The binder covers a largely helical surface of the anti-sigma B factor antagonist from Pseudidiomarina aestuarii, where small and hydrophobic side chains lie among charged ones on the helices and adjoining loops. It is a minibinder of 65 residues that faces this surface with a β-sheet. All structures and binding effects described here are computed, and none is measured.

Target sequence: MAATATWSPQEDATVIALSGPLDRNSVPALWQERAKWLAGEGDLTLHLADVEKVDSAGVALLIQAQKILKQQRRTLKLQQANRQLRAIVEVSGVADLLNFND

Starting binder sequence: SVSYFAFRKDGFSFLIEKDDDGEYFALVYNRKTKKVLVVEIKEDVDPNSEELKKEAFEKYKKAVQ

Structure prediction before any mutation:
Amino acid sequence: MAATATWSPQEDATVIALSGPLDRNSVPALWQERAKWLAGEGDLTLHLADVEKVDSAGVALLIQAQKILKQQRRTLKLQQANRQLRAIVEVSGVADLLNFND
Amino acid sequence: SVSYFAFRKDGFSFLIEKDDDGEYFALVYNRKTKKVLVVEIKEDVDPNSEELKKEAFEKYKKAVQ
């Protein structure tokens, strides 16, 4: 069975922690629940410390989430992105579409 | 996942990767519109071939229409 991505609210209501892989296998299910983890008002922080495995499908999910929030005049902030995620962003040239806020 | 190669063509940026099941997929970024999409690629195509680059672009165009 493929590992799944999970999301959990944090004590800070503006922060959602993601856990597990953020890749082509896990992204579809996580994306289907986006209304839940993108819910609320104001800026949203995704805490990525427990996300190890990343591919470009994971990066695309983050970009699409940022686009949804931007249409609502909100900002997506990414905390504790690992080296793999940052490398994909740099190589693919999409760095200006994301906000790394450590 | 492991990145196989990245390239730019006609204002687009591509990153081709192979997933855990051995299938190729591409992140396609339109630098003008800032639109990004991930598309599936046929697994029997050379990842550094002009055929794969064309397929990635054609699938992107379908997906954004």

Each mutant is made from the best design so far, called the baseline, and compared with it. Edits always refer to the binder.

The first mutant, K34E, reverses a charge on the fourth strand, where the lysine forms a salt bridge with target Asp96 and rests against Leu97. The binder bearing K34E is predicted to engage the target about as tightly as the baseline does, and the edit is not kept. The glutamate turns to target Lys67 and pairs with Lys70, while binder Arg31 takes over Asp96. One ion pairing apparently substitutes for another.

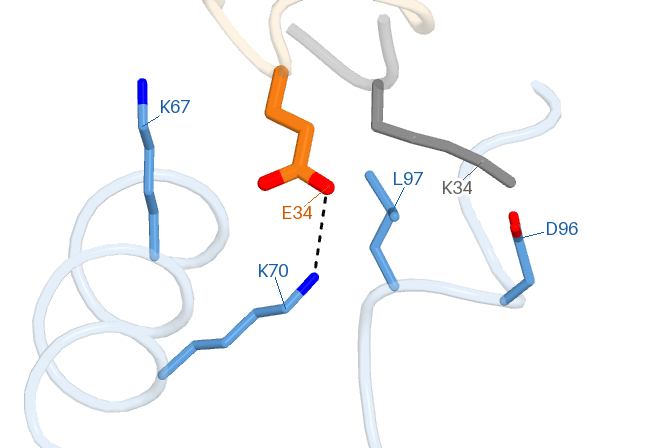
K34E beside target Lys67, Lys70, Asp96 and Leu97, with the old side chain gray, the new one orange and target residues blue. The close-ups each come from a single predicted structure, whose polar contacts are dashed; a bond that most other predictions lack is treated as absent in the text.

F25P/L27K alters the third strand, where binder Phe25 lies against target Arg24 and Asp55, and binder Leu27 against target Ser56. The predicted outcome is a large loss of affinity. No reliable bound arrangement emerges. Proline may disrupt the strand and lysine may bury a charge, but their effects cannot be separated.

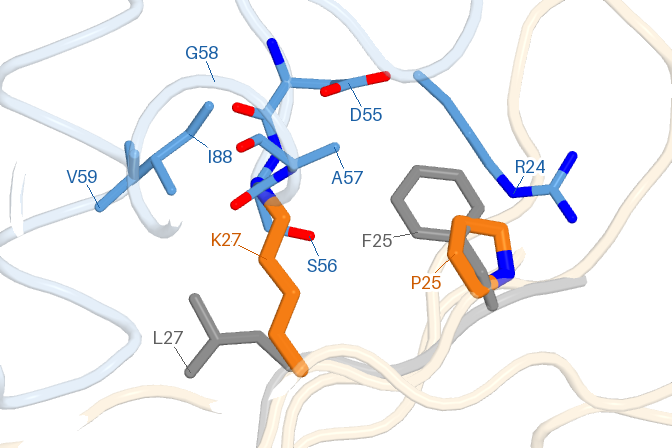
F25P/L27K laid onto the baseline's pose, near target Arg24, Asp55 to Val59 and Ile88.

D20E lengthens a loop aspartate that pairs with target Lys53 and sits near the like charge of Asp23. With this edit, modelled binding comes out weaker than for the baseline. The complex is too uncertain to interpret, although the unchanged charge suggests that reach matters.

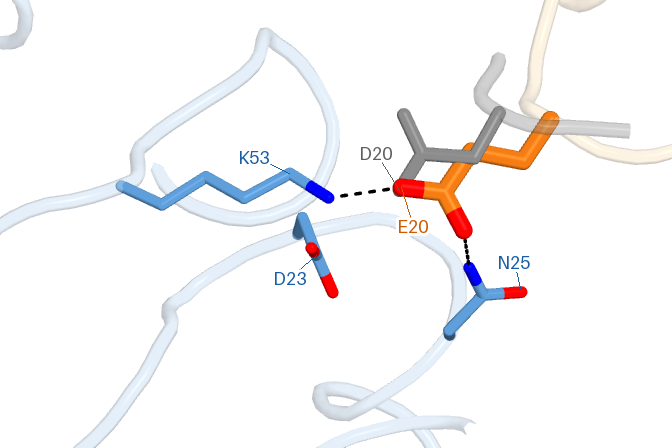
D20E with target Asp23, Asn25 and Lys53.

V38Y enlarges a fourth-strand valine that only grazes target Ser56, Ala57 and Ala60. This binder is predicted to engage the target more tightly and becomes the baseline. The tyrosine settles against all three residues, whose small side chains probably leave room for a broad ring. Elsewhere, binder Ala6 meets target Val91, and binder Arg8 and Tyr29 gain hydrogen bonds to the target's Glu90 backbone and Asp96, respectively. Binder Glu40 loses its salt bridge with target Arg24.

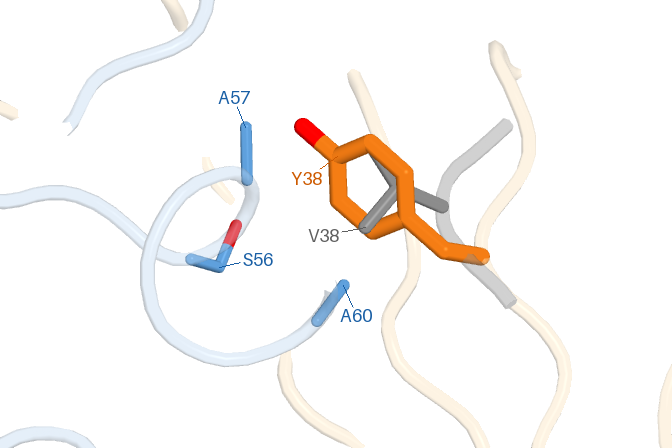
V38Y with target Ser56, Ala57 and Ala60.

F25L removes the aromatic ring that rests on target Arg24. The calculation gives a large loss of affinity. The mutant has no dependable placement, but a flat ring plausibly supports the arginine's guanidinium group better than a branched aliphatic chain does.

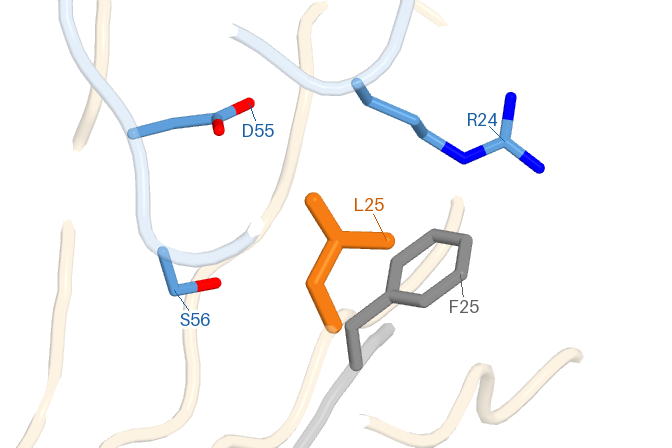
F25L with target Arg24, Asp55 and Ser56.

In Y29F/K34P, the original tyrosine on the third strand covers target Gly93, Val94, Asp96 and Leu97 and hydrogen-bonds to Asp96, which is also the lysine's partner. Predicted binding comes out much weaker, and the model cannot settle on a complex. Both polar links to Asp96 are removed and a proline enters a strand, any of which could contribute.

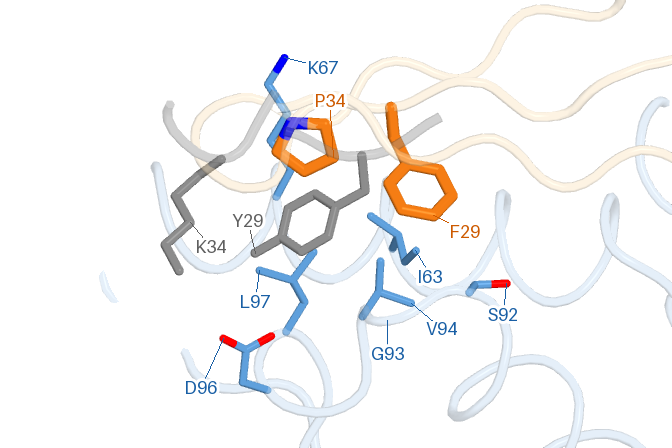
Y29F/K34P with target Ile63, Lys67, Ser92 to Val94, Asp96 and Leu97.

Y38M replaces the ring over target Ser56, Ala57 and Ala60 with a flexible chain. This binder is expected to hold the target far less tightly than the baseline does. Its position is unresolved, but hydrophobicity alone seems insufficient for this shallow patch.

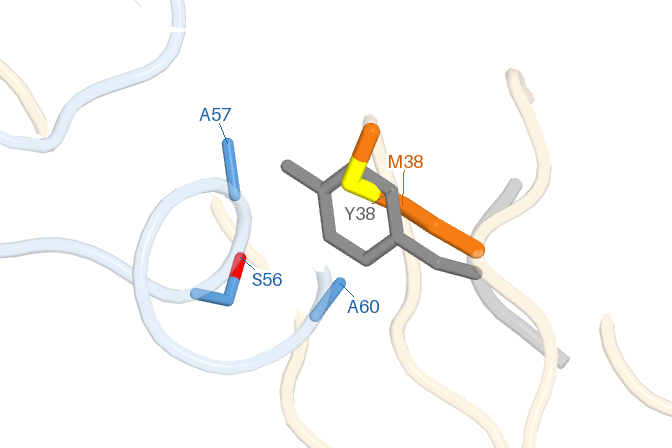
Y38M with target Ser56, Ala57 and Ala60.

E17L/F25G changes binder Phe25, the partner of target Arg24, together with binder Glu17 on the second strand. The glutamate hydrogen-bonds to the side chain and backbone of target Ser56, despite lying against the acidic Asp55. The predicted result is a large drop in affinity, with no credible complex. Leucine cannot make those bonds, though losing the ring at position 25 might suffice.

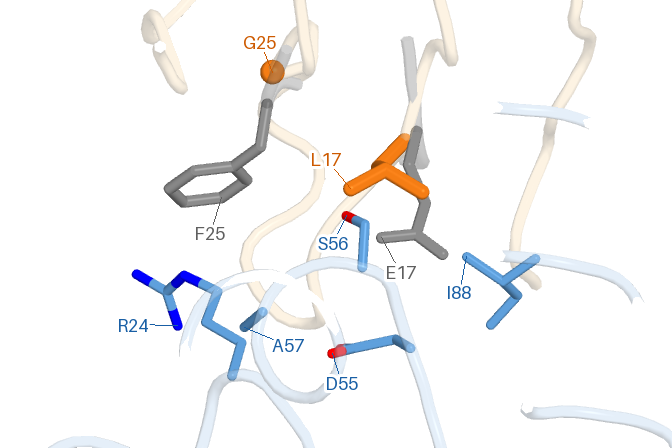
E17L/F25G laid onto the baseline's pose, near target Arg24, Asp55, Ser56, Ala57 and Ile88.

P47I changes a loop proline with no persistent target contact. Computed binding comes out weaker. The isoleucine also stays clear of the target, while binder Arg8 loses its bond to target Glu90 and binder Asp19 its packing against target Arg24. Local contacts do not explain this, and the proline may help shape the binder.

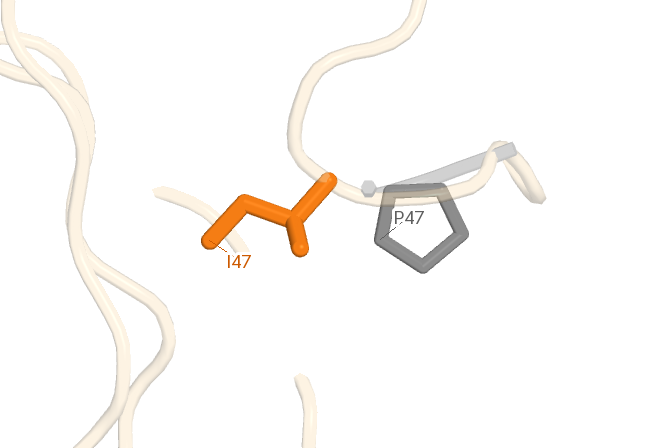
P47I, with no target residue close enough to be drawn.

D19E extends the second-strand aspartate that lies against target Arg24 and forms a salt bridge with it. The binder bearing D19E is predicted to engage the target far less tightly. No trustworthy complex is obtained. Since the charge is preserved, the pairing may depend on the shorter side chain.

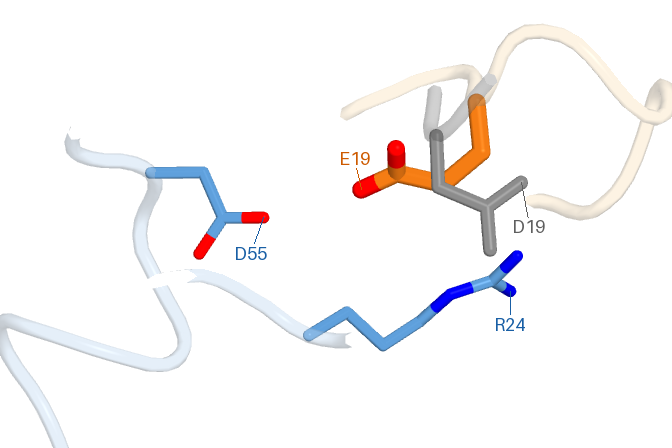
D19E with target Arg24 and Asp55.

S13T/Y29W enlarges a second-strand serine that brushes target Ser92 and Gly93, and the tyrosine spanning target Gly93, Val94, Asp96 and Leu97. The forecast is a large loss of affinity, without a well-defined complex. Crowding around Gly93 is possible, but neither edit is tested alone.

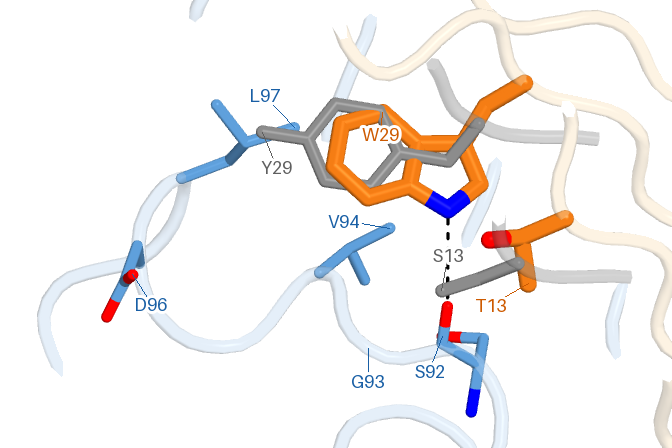
S13T/Y29W with target Ser92, Gly93, Val94, Asp96 and Leu97.

K34Y puts an aromatic residue in place of the lysine paired with target Asp96. Modelled binding comes out much weaker, and the binder finds no consistent placement. Because glutamate was tolerated earlier, losing that particular bridge is an incomplete explanation. The position more likely needs some charged partner for the surrounding target residues.

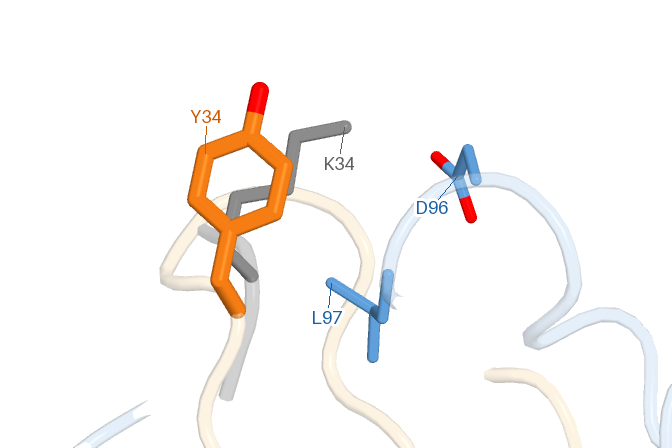
K34Y with target Asp96 and Leu97.

R8K/Y38V changes a first-strand arginine that hydrogen-bonds to the backbone of target Glu90 and Val91, and removes the ring over target Ser56, Ala57 and Ala60. This binder is predicted to engage the target less tightly. The lysine makes no lasting contact and the valine again only skims its patch, although binder Glu40 regains target Arg24. The result agrees with the earlier advantage of tyrosine, but R8K may share responsibility.

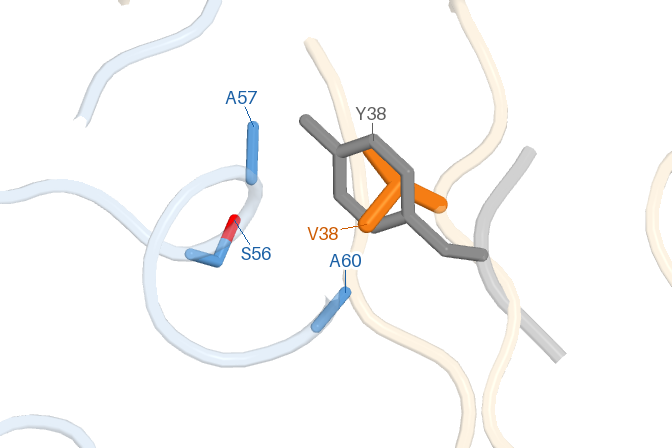
The Y38V edit with target Ser56, Ala57 and Ala60.

D19N/K34I neutralizes the binder residues that form salt bridges with target Arg24 and Asp96, respectively. The computed outcome is a large loss of affinity, and no convincing complex forms. Giving up ion pairs at both ends of the site is a plausible cause, with each edit's share unknown.

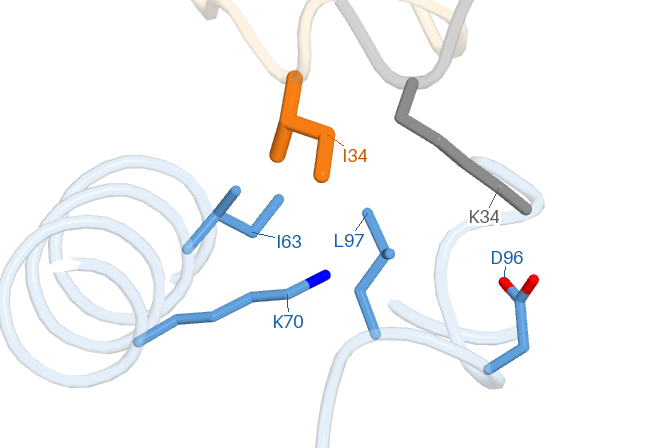
The K34I edit with target Ile63, Lys70, Asp96 and Leu97.

V36L lengthens a fourth-strand valine that sits against target Ile63. Predicted binding comes out far weaker than for the baseline. With the pose uncertain, one can only infer that the compact, strand-favoring valine fits a space that leucine would crowd.

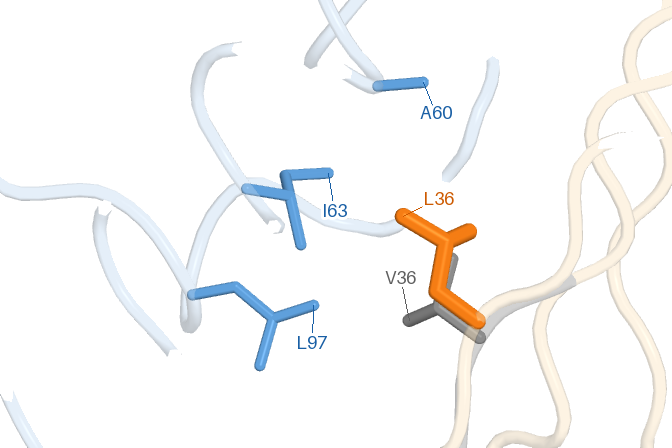
V36L with target Ala60, Ile63 and Leu97.

S13A/F25L removes the hydroxyl near target Ser92 and Gly93 and the ring on target Arg24. This binder is expected to engage the target much less tightly, and it cannot be placed reliably. F25L alone has a comparable effect, so little is learned about alanine at position 13.

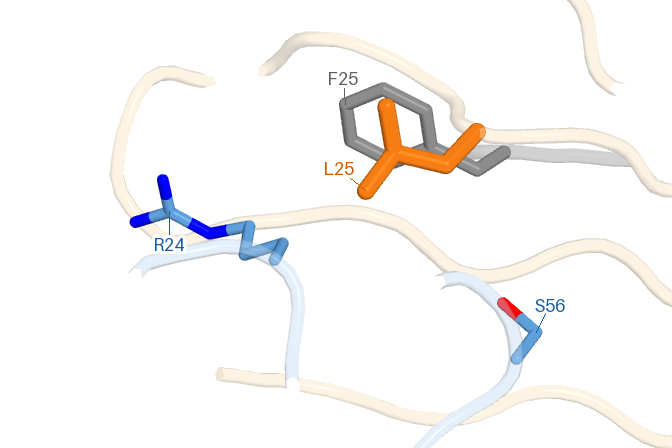
The F25L edit with target Arg24 and Ser56.

S13N/K34E changes the serine at the edge of target Ser92 and Gly93 and the lysine paired with target Asp96. The predicted outcome is a large gain of affinity, and this mutant becomes the baseline. The asparagine hydrogen-bonds to the backbone of Ser92 and Gly93 and rests on target Val94. The glutamate pairs with target Lys70 and meets Lys67 through packing and a backbone hydrogen bond. Binder Leu27 and Val36 also reach target Ala60, and binder Tyr29 meets target Ile63 while giving up its bond to Asp96. An amide suits exposed backbone, and the earlier neutrality of K34E points toward S13N. That comparison predates Tyr38, however, so the gain may need both edits.

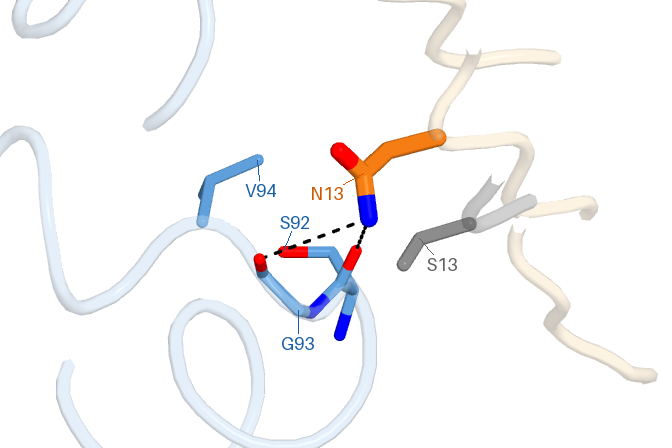
The S13N edit with target Ser92, Gly93 and Val94.

L27M/E40A replaces the leucine against target Ser56, Val59 and Ala60, and a fourth-strand glutamate that now has no stable target contact. Modelled binding comes out weaker. Methionine keeps the leucine's partners and alanine remains out of contact, but binder Asn13 loses its bond to target Gly93. This hints at a small shift of the sheet.

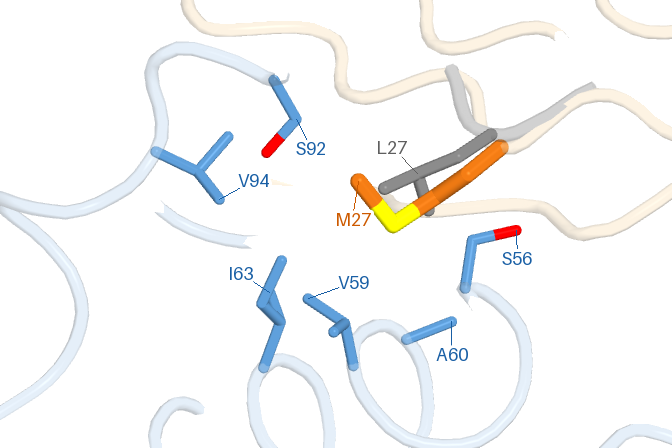
The L27M edit with target Ser56, Val59, Ala60, Ile63, Ser92 and Val94.

E40A removes that same unengaged glutamate on its own. The binder bearing E40A is predicted to engage the target less tightly than the baseline does. The alanine touches nothing on the target, and the bond from binder Asn13 to target Gly93 again disappears. E40A could therefore account for the preceding loss without L27M, although direct contacts do not explain its effect.

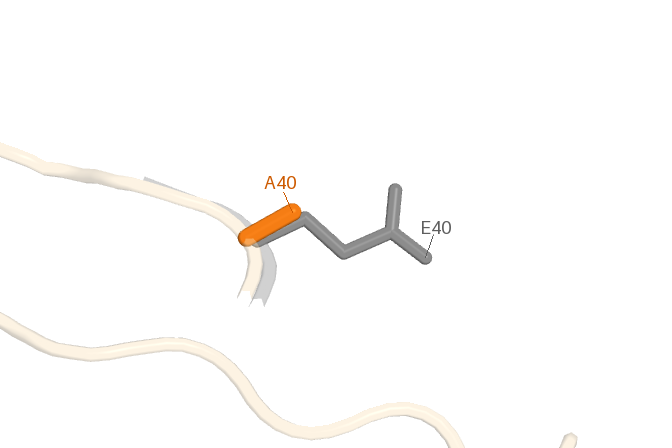
E40A, with no target residue near enough to be drawn.

The best design overall carries S13N/K34E/V38Y. It is predicted to bind far more strongly than the starting binder, with a confidently modelled interface.

Final binder sequence: SVSYFAFRKDGFNFLIEKDDDGEYFALVYNRKTEKVLYVEIKEDVDPNSEELKKEAFEKYKKAVQ

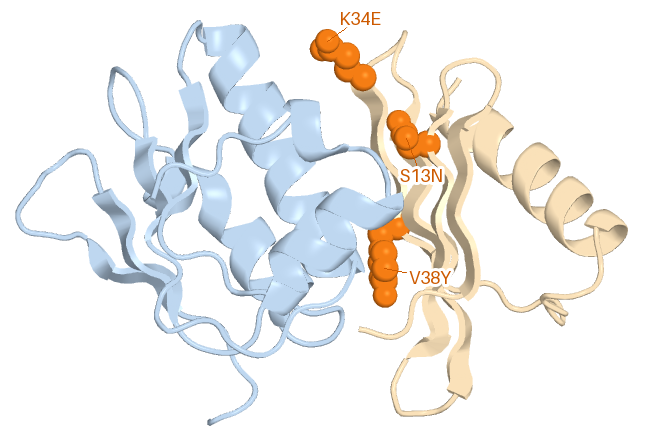
The final complex, with the target pale blue, the binder pale orange and side chains that differ from the start as orange spheres.

Against this target, the predictions favor a sheet with a closely fitted hydrophobic center. Binder Tyr38 supplies a broad ring over target Ser56 and Ala57, binder Val36 a compact side chain against target Ala60, Ile63 and Gln64, and binder Leu27 and Tyr29 cover target Val59, Ile63 and Leu97. Target Arg24 is best met by an aromatic ring at binder position 25 and a short acid at 19.

Around this center, the favored design places Asn13 against the target's Ser92 and Gly93 backbone, Glu17 at target Ser56, Glu34 at target Lys70 and Arg31 at target Asp96, although not all of these are tested individually. The predictions argue against aliphatic replacements for the rings at binder positions 25 and 38, longer side chains at 19, 20 and 36, and uncharged residues at 34. They also favor retaining binder Glu40 and Pro47, even though neither steadily touches the target.